Q: A tyrosine on one of the target's strands lies within the binding site. How does this nanobody meet it? The target is an Activator of Hsp90 ATPase homologue 1/2-like C-terminal domain-containing protein from the Bacteroidota/Chlorobiota group.

Target sequence: MSKTIIQDVLFKNTTPRELYDIYTDGKKHSIATGAPAEISPTEGSSYSAHSGYITGKNLQLIPDRLIVQSWRAQSWDAGDIDSTFIIYLEPIGSDVMLHAVHANVPDNAYDDIDAGWKKMYWEPFRLYLAGTPITKASM

Starting nanobody: QLQLVESGGGLVQAGGSMRLSCAASRNIDFSPVGWHRQAPGKQRELVAKILLNYTDYADSVKGRFTISRDNTKNTVYLQMNSLKVEDTAVYYCAAEAISSDEIYWGQGTQVTVSS

Predicted complex (target, then binder):
């Protein structure tokens, strides 16, 4: 069985462009998360994050607005269907609401992946935006 | 609830090798997992930890111990080489459920290194 993660995350005093760039640029993504990522903002391209623990393809990219990716963890069987991860960015005055939808997540990984987006992405993104990025992915 | 079961401990001669296993009752793909040890009369200390593809080690075991993970089996391993008498301890596996910040411990497995 699978589940869908839905998160609405407010980022204060930023722009859709700034958030889009952090996620889709490999260098910025690496600095923000504290872990090596290889990503280019090109539809159809493959990406990796967390030194290859997460991999997938950029399925649809609309600059400053929408990111759609296939997403799989290193531990998943090669024959398993990838999950789908979606970000869309809603400007709200001087802020941005990041809407995340992560569909087809295995039931046994739902809680950990849901918490992982918050602890390993959104909080580190806030530190990056504040000019005090983390030095290494950690717990 | 997350249950952890260590195995692989026992008696080994100094200079020998041993592999410990920590089997989890459910998925630990994104869980930080550590091996700790407690020698007689000492405090429990972190020996090695793994998070995703990142590993870290206590100075006393660097180059001799290797932590690894097989997430398809929900299992974390500690390969211990060049064992010394001072490595004698009860070894514990610990994993964190990041959604709750709860840390779960196994029952421990005895490793005894004889000269």
């Amino acid at each position: 069985m699978s589940k869908t993660i839905i998160q609405d995350v407010l980022f204060k005093n930023t722009t859709p462009r700034e958030l889009y760039d952090i996620y889709t640029d490999g260098k910025k993504h690496s600095i923000a998360t504290g872990a090596p990522a290889e990503i280019s903002p090109t539809e159809g391209s493959s990406y990796s994050a967390h030194s290859g623990y997460i991999t997938g393809k950029n399925l649809q990219l609309i600059p400053d607005r929408l990111i759609v990716q296939s997403w799989r963890a290193q531990s998943w069987d090669a024959g398993d269907i990838d999950s789908t991860f979606i970000i869309y960015l809603e400007p709200i005055g001087s802020d941005v609401m990041l809407h995340a939808v992560h569909a087809n997540v295995p039931d046994n990984a739902y809680d950990d992946i849901d918490a992982g987006w918050k602890k390993m992405y959104w909080e580190p993104f806030r530190l990056y935006l504040a000019g005090t990025p983390i030095t290494k992915a950690s717990m | 609830q997350l249950q952890l079961v260590e195995s692989g401990g026992g008696l080994v001669q100094a200079g020998g090798s041993m592999r410990l296993s920590c089997a989890a009752s459910r998925n630990i793909d994104f869980s930080p997992v550590g091996w700790h040890r407690q020698a007689p009369g000492k405090q429990r200390e972190l020996v090695a930890k793994i998070l995703l593809n990142y590993t870290d080690y206590a100075d006393s075991v660097k180059g001799r111990f290797t932590i690894s993970r097989d997430n398809t089996k929900n299992t974390v391993y500690l390969q211990m080489n060049s064992l010394k008498v001072e490595d004698t301890a009860v070894y514990y596996c610990a994993a964190e459920a990041i959604s709750s910040d709860e840390i779960y411990w196994g029952q421990g497995t005895q490793v005894t290194v004889s000269s």

A: Every structure here is modeled, and every effect on binding is predicted rather than measured. Numbering runs sequentially along each chain, with no antibody scheme.

The tyrosine is target Y53, contacted by binder D29 and F30 in CDR1, L52 and N53 in CDR2, and framework N71. CDR3 lies against helical target residues, including A115 and K119. This nanobody is the first baseline, the best design so far, on which each set of substitutions is made.

Q: Is N53L/I98F predicted to improve on the baseline?

A: No, it is a large step backward. Binder N53 originally hydrogen-bonds to the backbone of target S51, which a leucine side chain cannot do, while I98 rests on target D112, A115 and M139. The variant has no reliable placement, so neither substitution can be singled out.

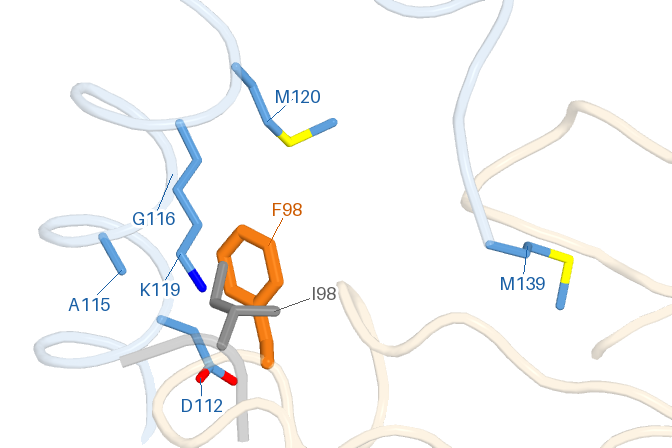
Binder I98F, with the old side chain gray and the new one orange, near target A115, K119 and M120 in blue. In every panel, a dashed line is a polar contact in that particular model; some don't hold up in repeat predictions, and the text doesn't count them.

Q: True or false: with D29M/L52F/N53Q, the binder no longer binds as well as the baseline.

A: True, predicted binding is far weaker. Methionine cannot replace binder D29's hydrogen bond to target S75, and glutamine lengthens the side chain that reaches target S51. Either might matter, but the modeled complex is too uncertain to tell.

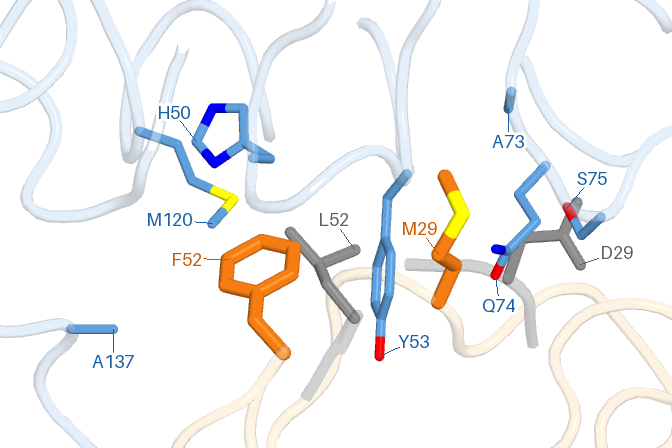
Binder L52F and D29M, with target H50, Y53, S75 and M120.

Q: True or false: L52F/Y54D makes a weaker binder.

A: False, it is predicted to be stronger and becomes the baseline. Binder F52 touches target H50, Y53 and M120, as leucine does. Position 54 trades packing against target A35 and A137 for a hydrogen bond to target S51. A short polar side chain may suit that loop, though the substitutions arrive together.

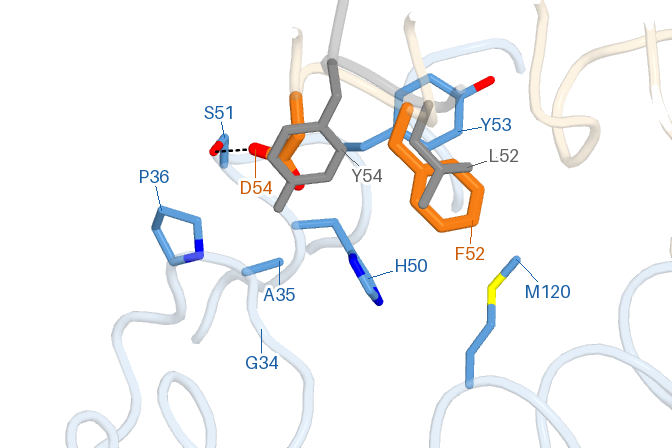
Binder Y54D and L52F, with target A35, H50, S51 and Y53.

Q: What does S31V/F52L/I98F do to affinity?

A: It raises predicted affinity, and all three carry forward. Binder V31 only grazes target D112, where serine has no steady contact, and the restored L52 lacks phenylalanine's contact with target M120. F98 keeps target A115 and M120 and packs against K119 in place of a backbone hydrogen bond. A ring may cover this helical surface better, but its contribution is not isolated.

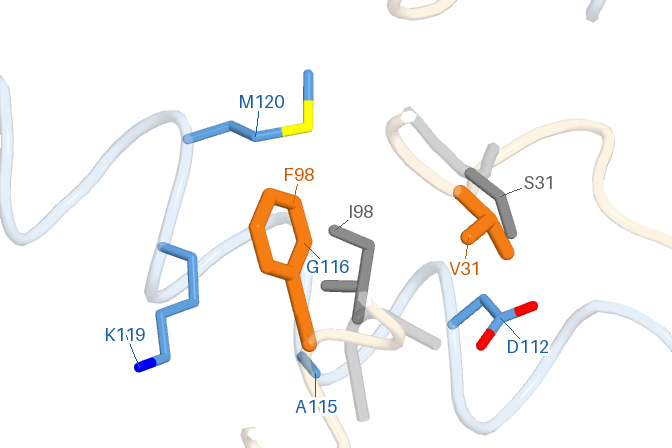
Binder I98F and S31V, with target D112, A115, K119 and M120.

Q: Is D54G expected to be an improvement?

A: No, it is predicted to be far worse. In the baseline, binder D54 hydrogen-bonds to target H50 and S51 and lies against A35. With glycine, no dependable pose emerges. Losing those bonds, perhaps along with a looser CDR2 backbone, is the likely cost.

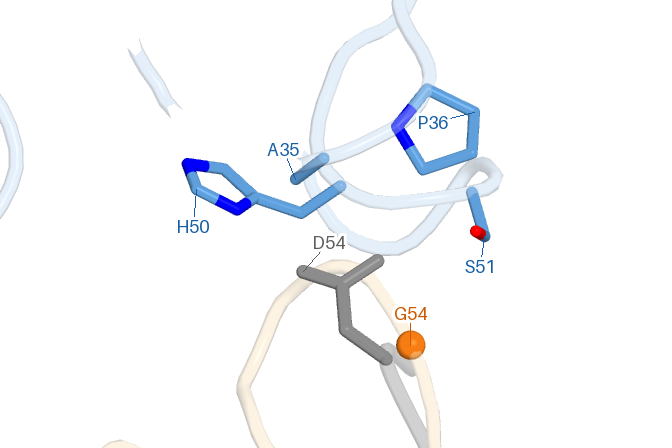
Binder D54G laid onto the earlier design's pose, with target A35, P36, H50 and S51.

Q: True or false: with V33Y/L52I/D54K, binding falls short of the baseline.

A: True, by a wide predicted margin, and the binder's placement is uncertain. Binder V33 originally just brushes target M139, and L52 rests on target H50 and Y53. Lysine puts a long, positive side chain where aspartate bonds to the target loop, a plausible culprit among the three.

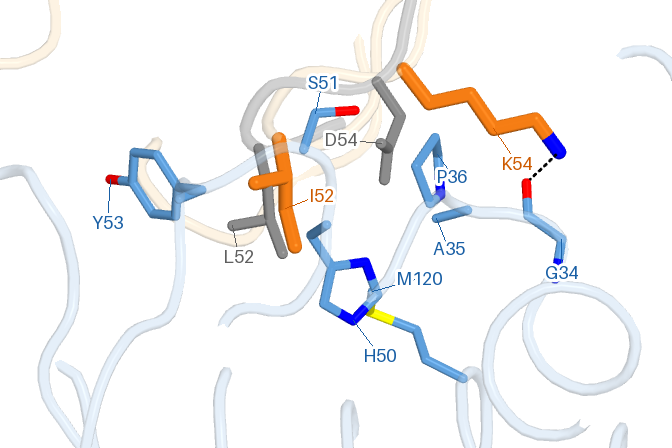
Binder L52I and D54K, with target H50, S51, Y53 and M120.

Q: True or false: F30W/V33W weakens binding.

A: True, modeled binding weakens. Binder F30 sits in a hydrophobic pocket of target Y53, W71, A73, A109 and I113. Tryptophan keeps these and also reaches target I54 and D112, while binder W33 loses valine's faint contact with target M139. The larger ring may crowd the pocket, or W33 may disturb the nanobody itself.

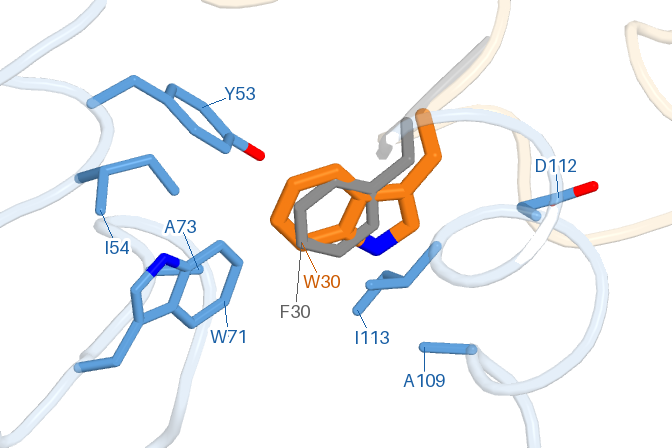
Binder F30W, with target Y53, I54, W71, A73 and I113.

Q: How does N53A/D54N affect affinity?

A: Predicted affinity stays about the same, so the baseline stands. Binder A53 gives up hydrogen bonds to target S51 and Q74 but still touches S51 and Y53. Binder N54 keeps the bond to target S51 and loses H50. A neutral polar residue may suffice there, although a new salt bridge from binder D56 to target K136 could be compensating.

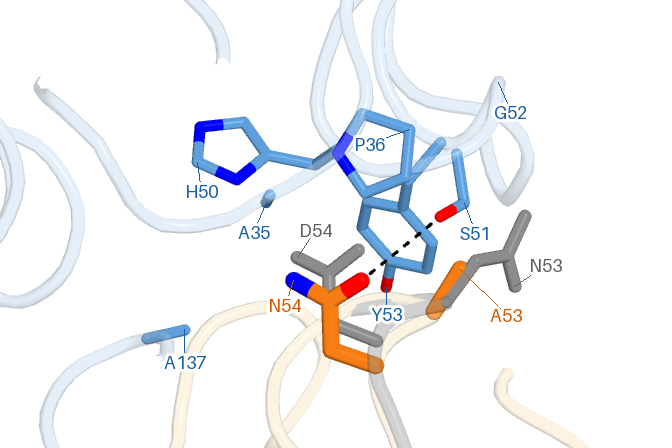
Binder N53A and D54N, with target H50, S51 and Y53.

Q: Is R26H/F30L/N53L predicted to beat the baseline?

A: No, it falls far behind. Binder R26's salt bridge to target D112 disappears, as do binder N53's hydrogen bonds. L30 retains target Y53 and I113 but no longer reaches W71, A73 or A109, suggesting an underfilled pocket as one cause.

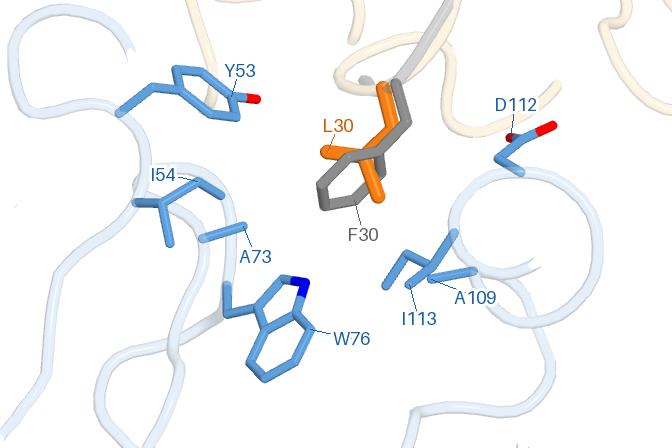
Binder F30L, with target Y53, A73, A109 and I113.

Q: True or false: with L52A/N53L/D54N, the binder no longer matches the baseline.

A: True, it is predicted to bind far less well. Binder L53 packs without hydrogen bonding, and both A52 and N54 lose target H50. Since D54N is tolerated alongside N53A, suspicion falls on the shortened side chain at 52, or on the combination.

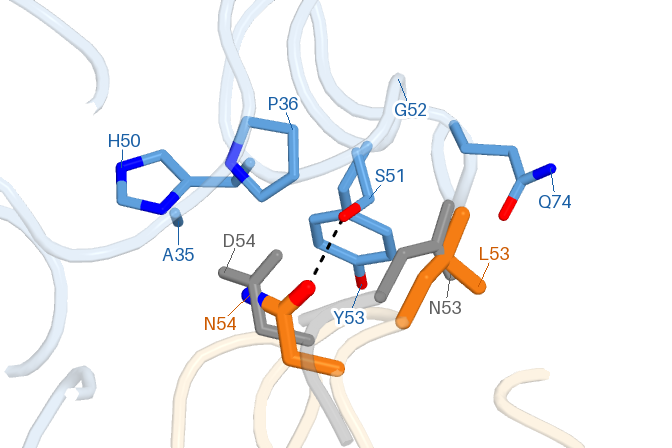
Binder N53L and D54N, with target H50, S51, Y53 and Q74.

Q: True or false: N53L alone makes a weaker binder.

A: False, predicted binding barely shifts, and the baseline stays. Leucine loses the hydrogen bonds to target S51 and Q74 but still lies against S51 and Y53, so those bonds appear dispensable here. The earlier losses involving N53L probably depend on accompanying substitutions or the surrounding sequence.

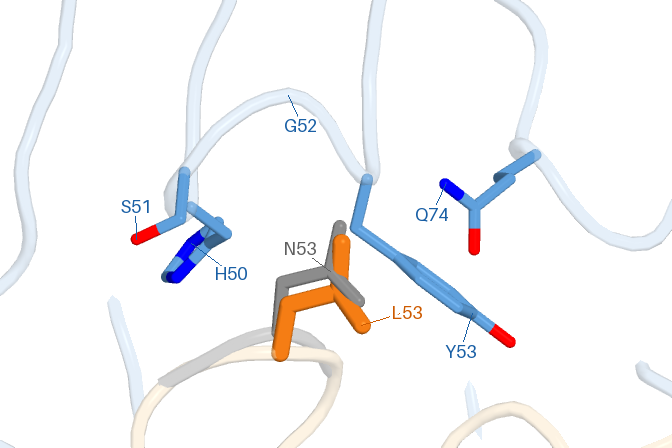
Binder N53L, with target S51, Y53 and Q74.

Q: What does F30V/F98L do to affinity?

A: It sharply reduces predicted affinity. Binder V30 reaches only target D112 and I113, leaving the pocket's aromatic residues. Binder L98 holds target K119 but loses A115 and M120. Both smaller side chains cover less hydrophobic surface, and their shares of the loss cannot be separated.

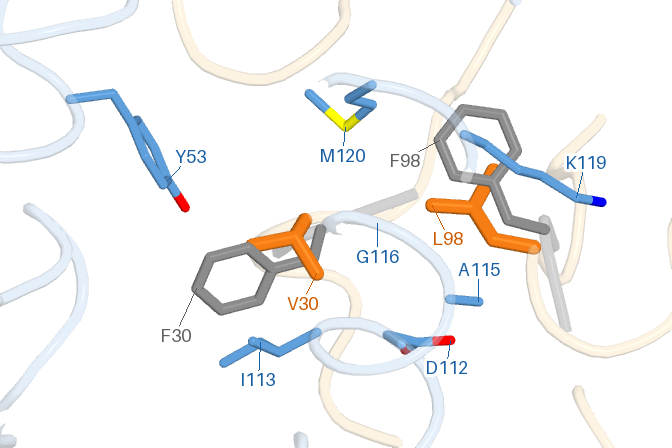
Binder F30V and F98L, with target Y53, I113, A115, K119 and M120.

Q: Is L52F alone a predicted improvement?

A: No, it is roughly equal, so leucine stays. Either side chain rests on target H50 and Y53, although with phenylalanine binder D54 loses target A35 and H50. This suggests that Y54D drives the earlier gain from L52F/Y54D.

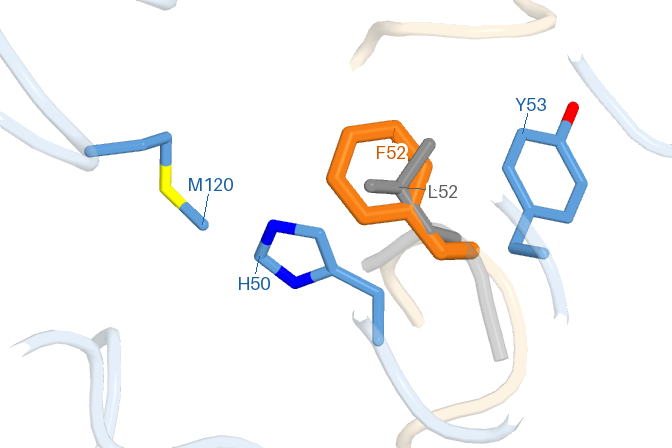
Binder L52F, with target H50, Y53 and M120.

Q: True or false: with R26N/K49V/D56W, binding drops below the baseline.

A: True, it is expected to bind less well. Binder position 26 loses its salt bridge to target D112, and 49 loses its hydrogen bond to the backbone of target K136. Position 56 shifts from target K136 to A137. The new packing may not repay the lost polar contacts.

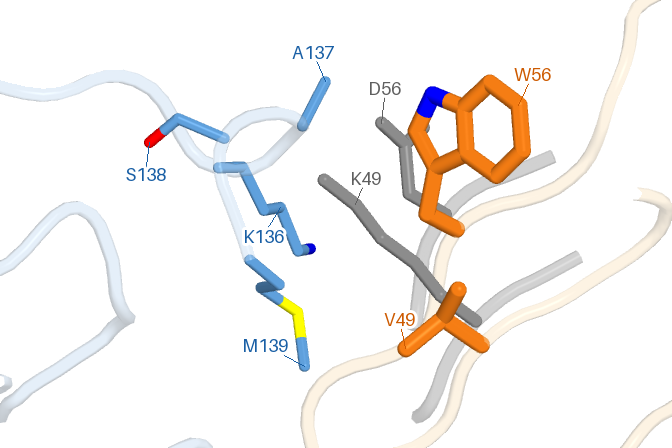
Binder K49V and D56W, with target K136, A137, S138 and M139.

Q: True or false: L51Y/D56Y/F98Y weakens the binder.

A: False, computed binding hardly moves, and the baseline holds. Binder Y51 adds target H50 to its M120 contact, Y56 moves from target K136 to A137, and Y98 keeps target K119 but loses A115 and M120. Gains and losses may cancel.

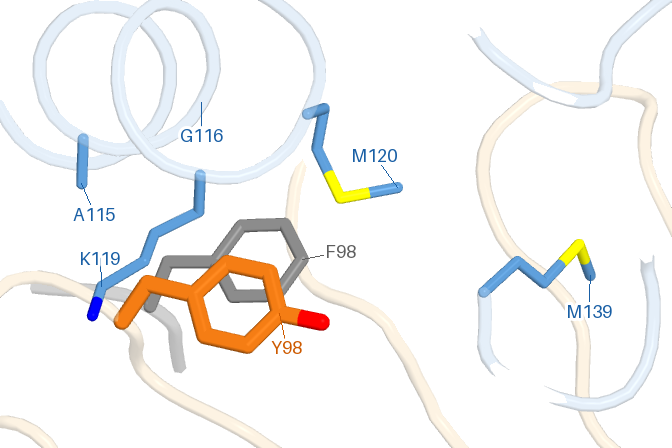
Binder F98Y, with target A115, K119, M120 and M139.

Q: What happens to affinity with L52F/N53G?

A: It is predicted to stay level, so neither substitution is kept. Binder G53 loses asparagine's hydrogen bonds and only skims the target, while F52 adds target M120. Position 53 again looks tolerant, though the added packing could mask a cost.

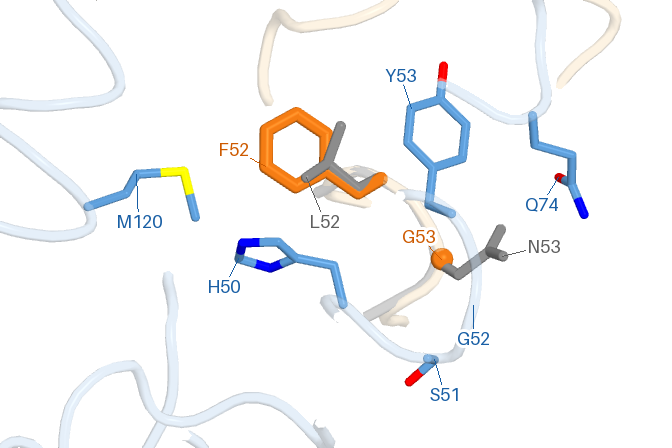
Binder N53G and L52F, with target H50, S51, Y53 and M120.

Q: Is F98Y alone predicted to improve on the baseline?

A: Yes, it is an improvement and becomes the baseline. Binder Y98 packs against target A115, K119 and M120, just as phenylalanine does. Elsewhere, binder D29 regains a backbone hydrogen bond to target Y53, and D54 loses target A35. That bond also returns in designs that do not improve, so the contacts leave the gain unexplained.

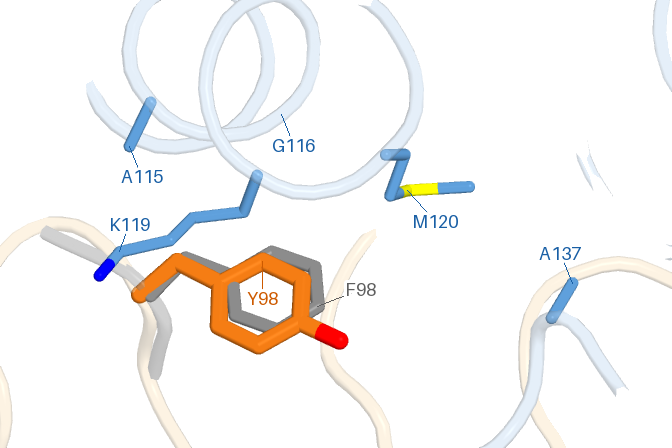
Binder F98Y, with target A115, G116, K119 and M120.

Q: Which design is best overall?

A: The one carrying S31V/Y54D/I98Y relative to the start. It is predicted to bind far better than the starting nanobody, with a confidently modeled interface.

Its sequence: QLQLVESGGGLVQAGGSMRLSCAASRNIDFVPVGWHRQAPGKQRELVAKILLNDTDYADSVKGRFTISRDNTKNTVYLQMNSLKVEDTAVYYCAAEAYSSDEIYWGQGTQVTVSS

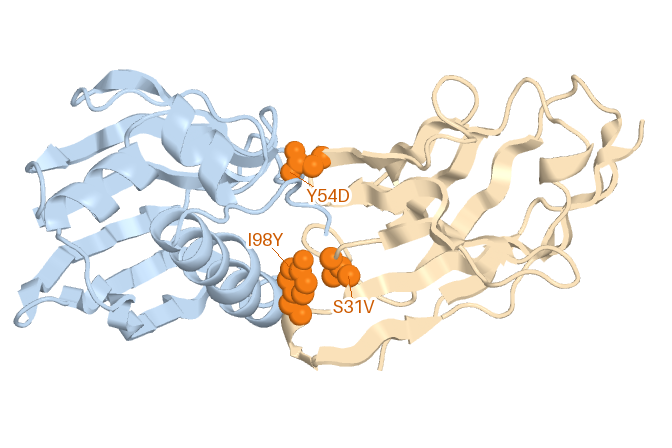
The whole final complex, with the target pale blue, the binder pale orange and side chains that differ from the start as orange spheres.

Q: What does this target want from a binder?

A: The predictions favor two aromatic anchors: phenylalanine at binder 30, in the pocket around target Y53 and W71, and a ring at binder 98, preferably tyrosine, against target A115, K119 and M120. Beside target H50 and S51, they favor a short hydrogen-bonding side chain at binder 54, aspartate or possibly asparagine, with leucine or phenylalanine at 52. Binder R26 and K49 seem worth keeping for their polar contacts, while position 53 can vary once the other positions are in place.

The clearest thing to avoid is glycine at binder 54. The predictions also disfavor designs with lysine there, alanine or isoleucine at 52, leucine at 98, or leucine, valine or tryptophan at 30, though each of those appears only alongside other substitutions.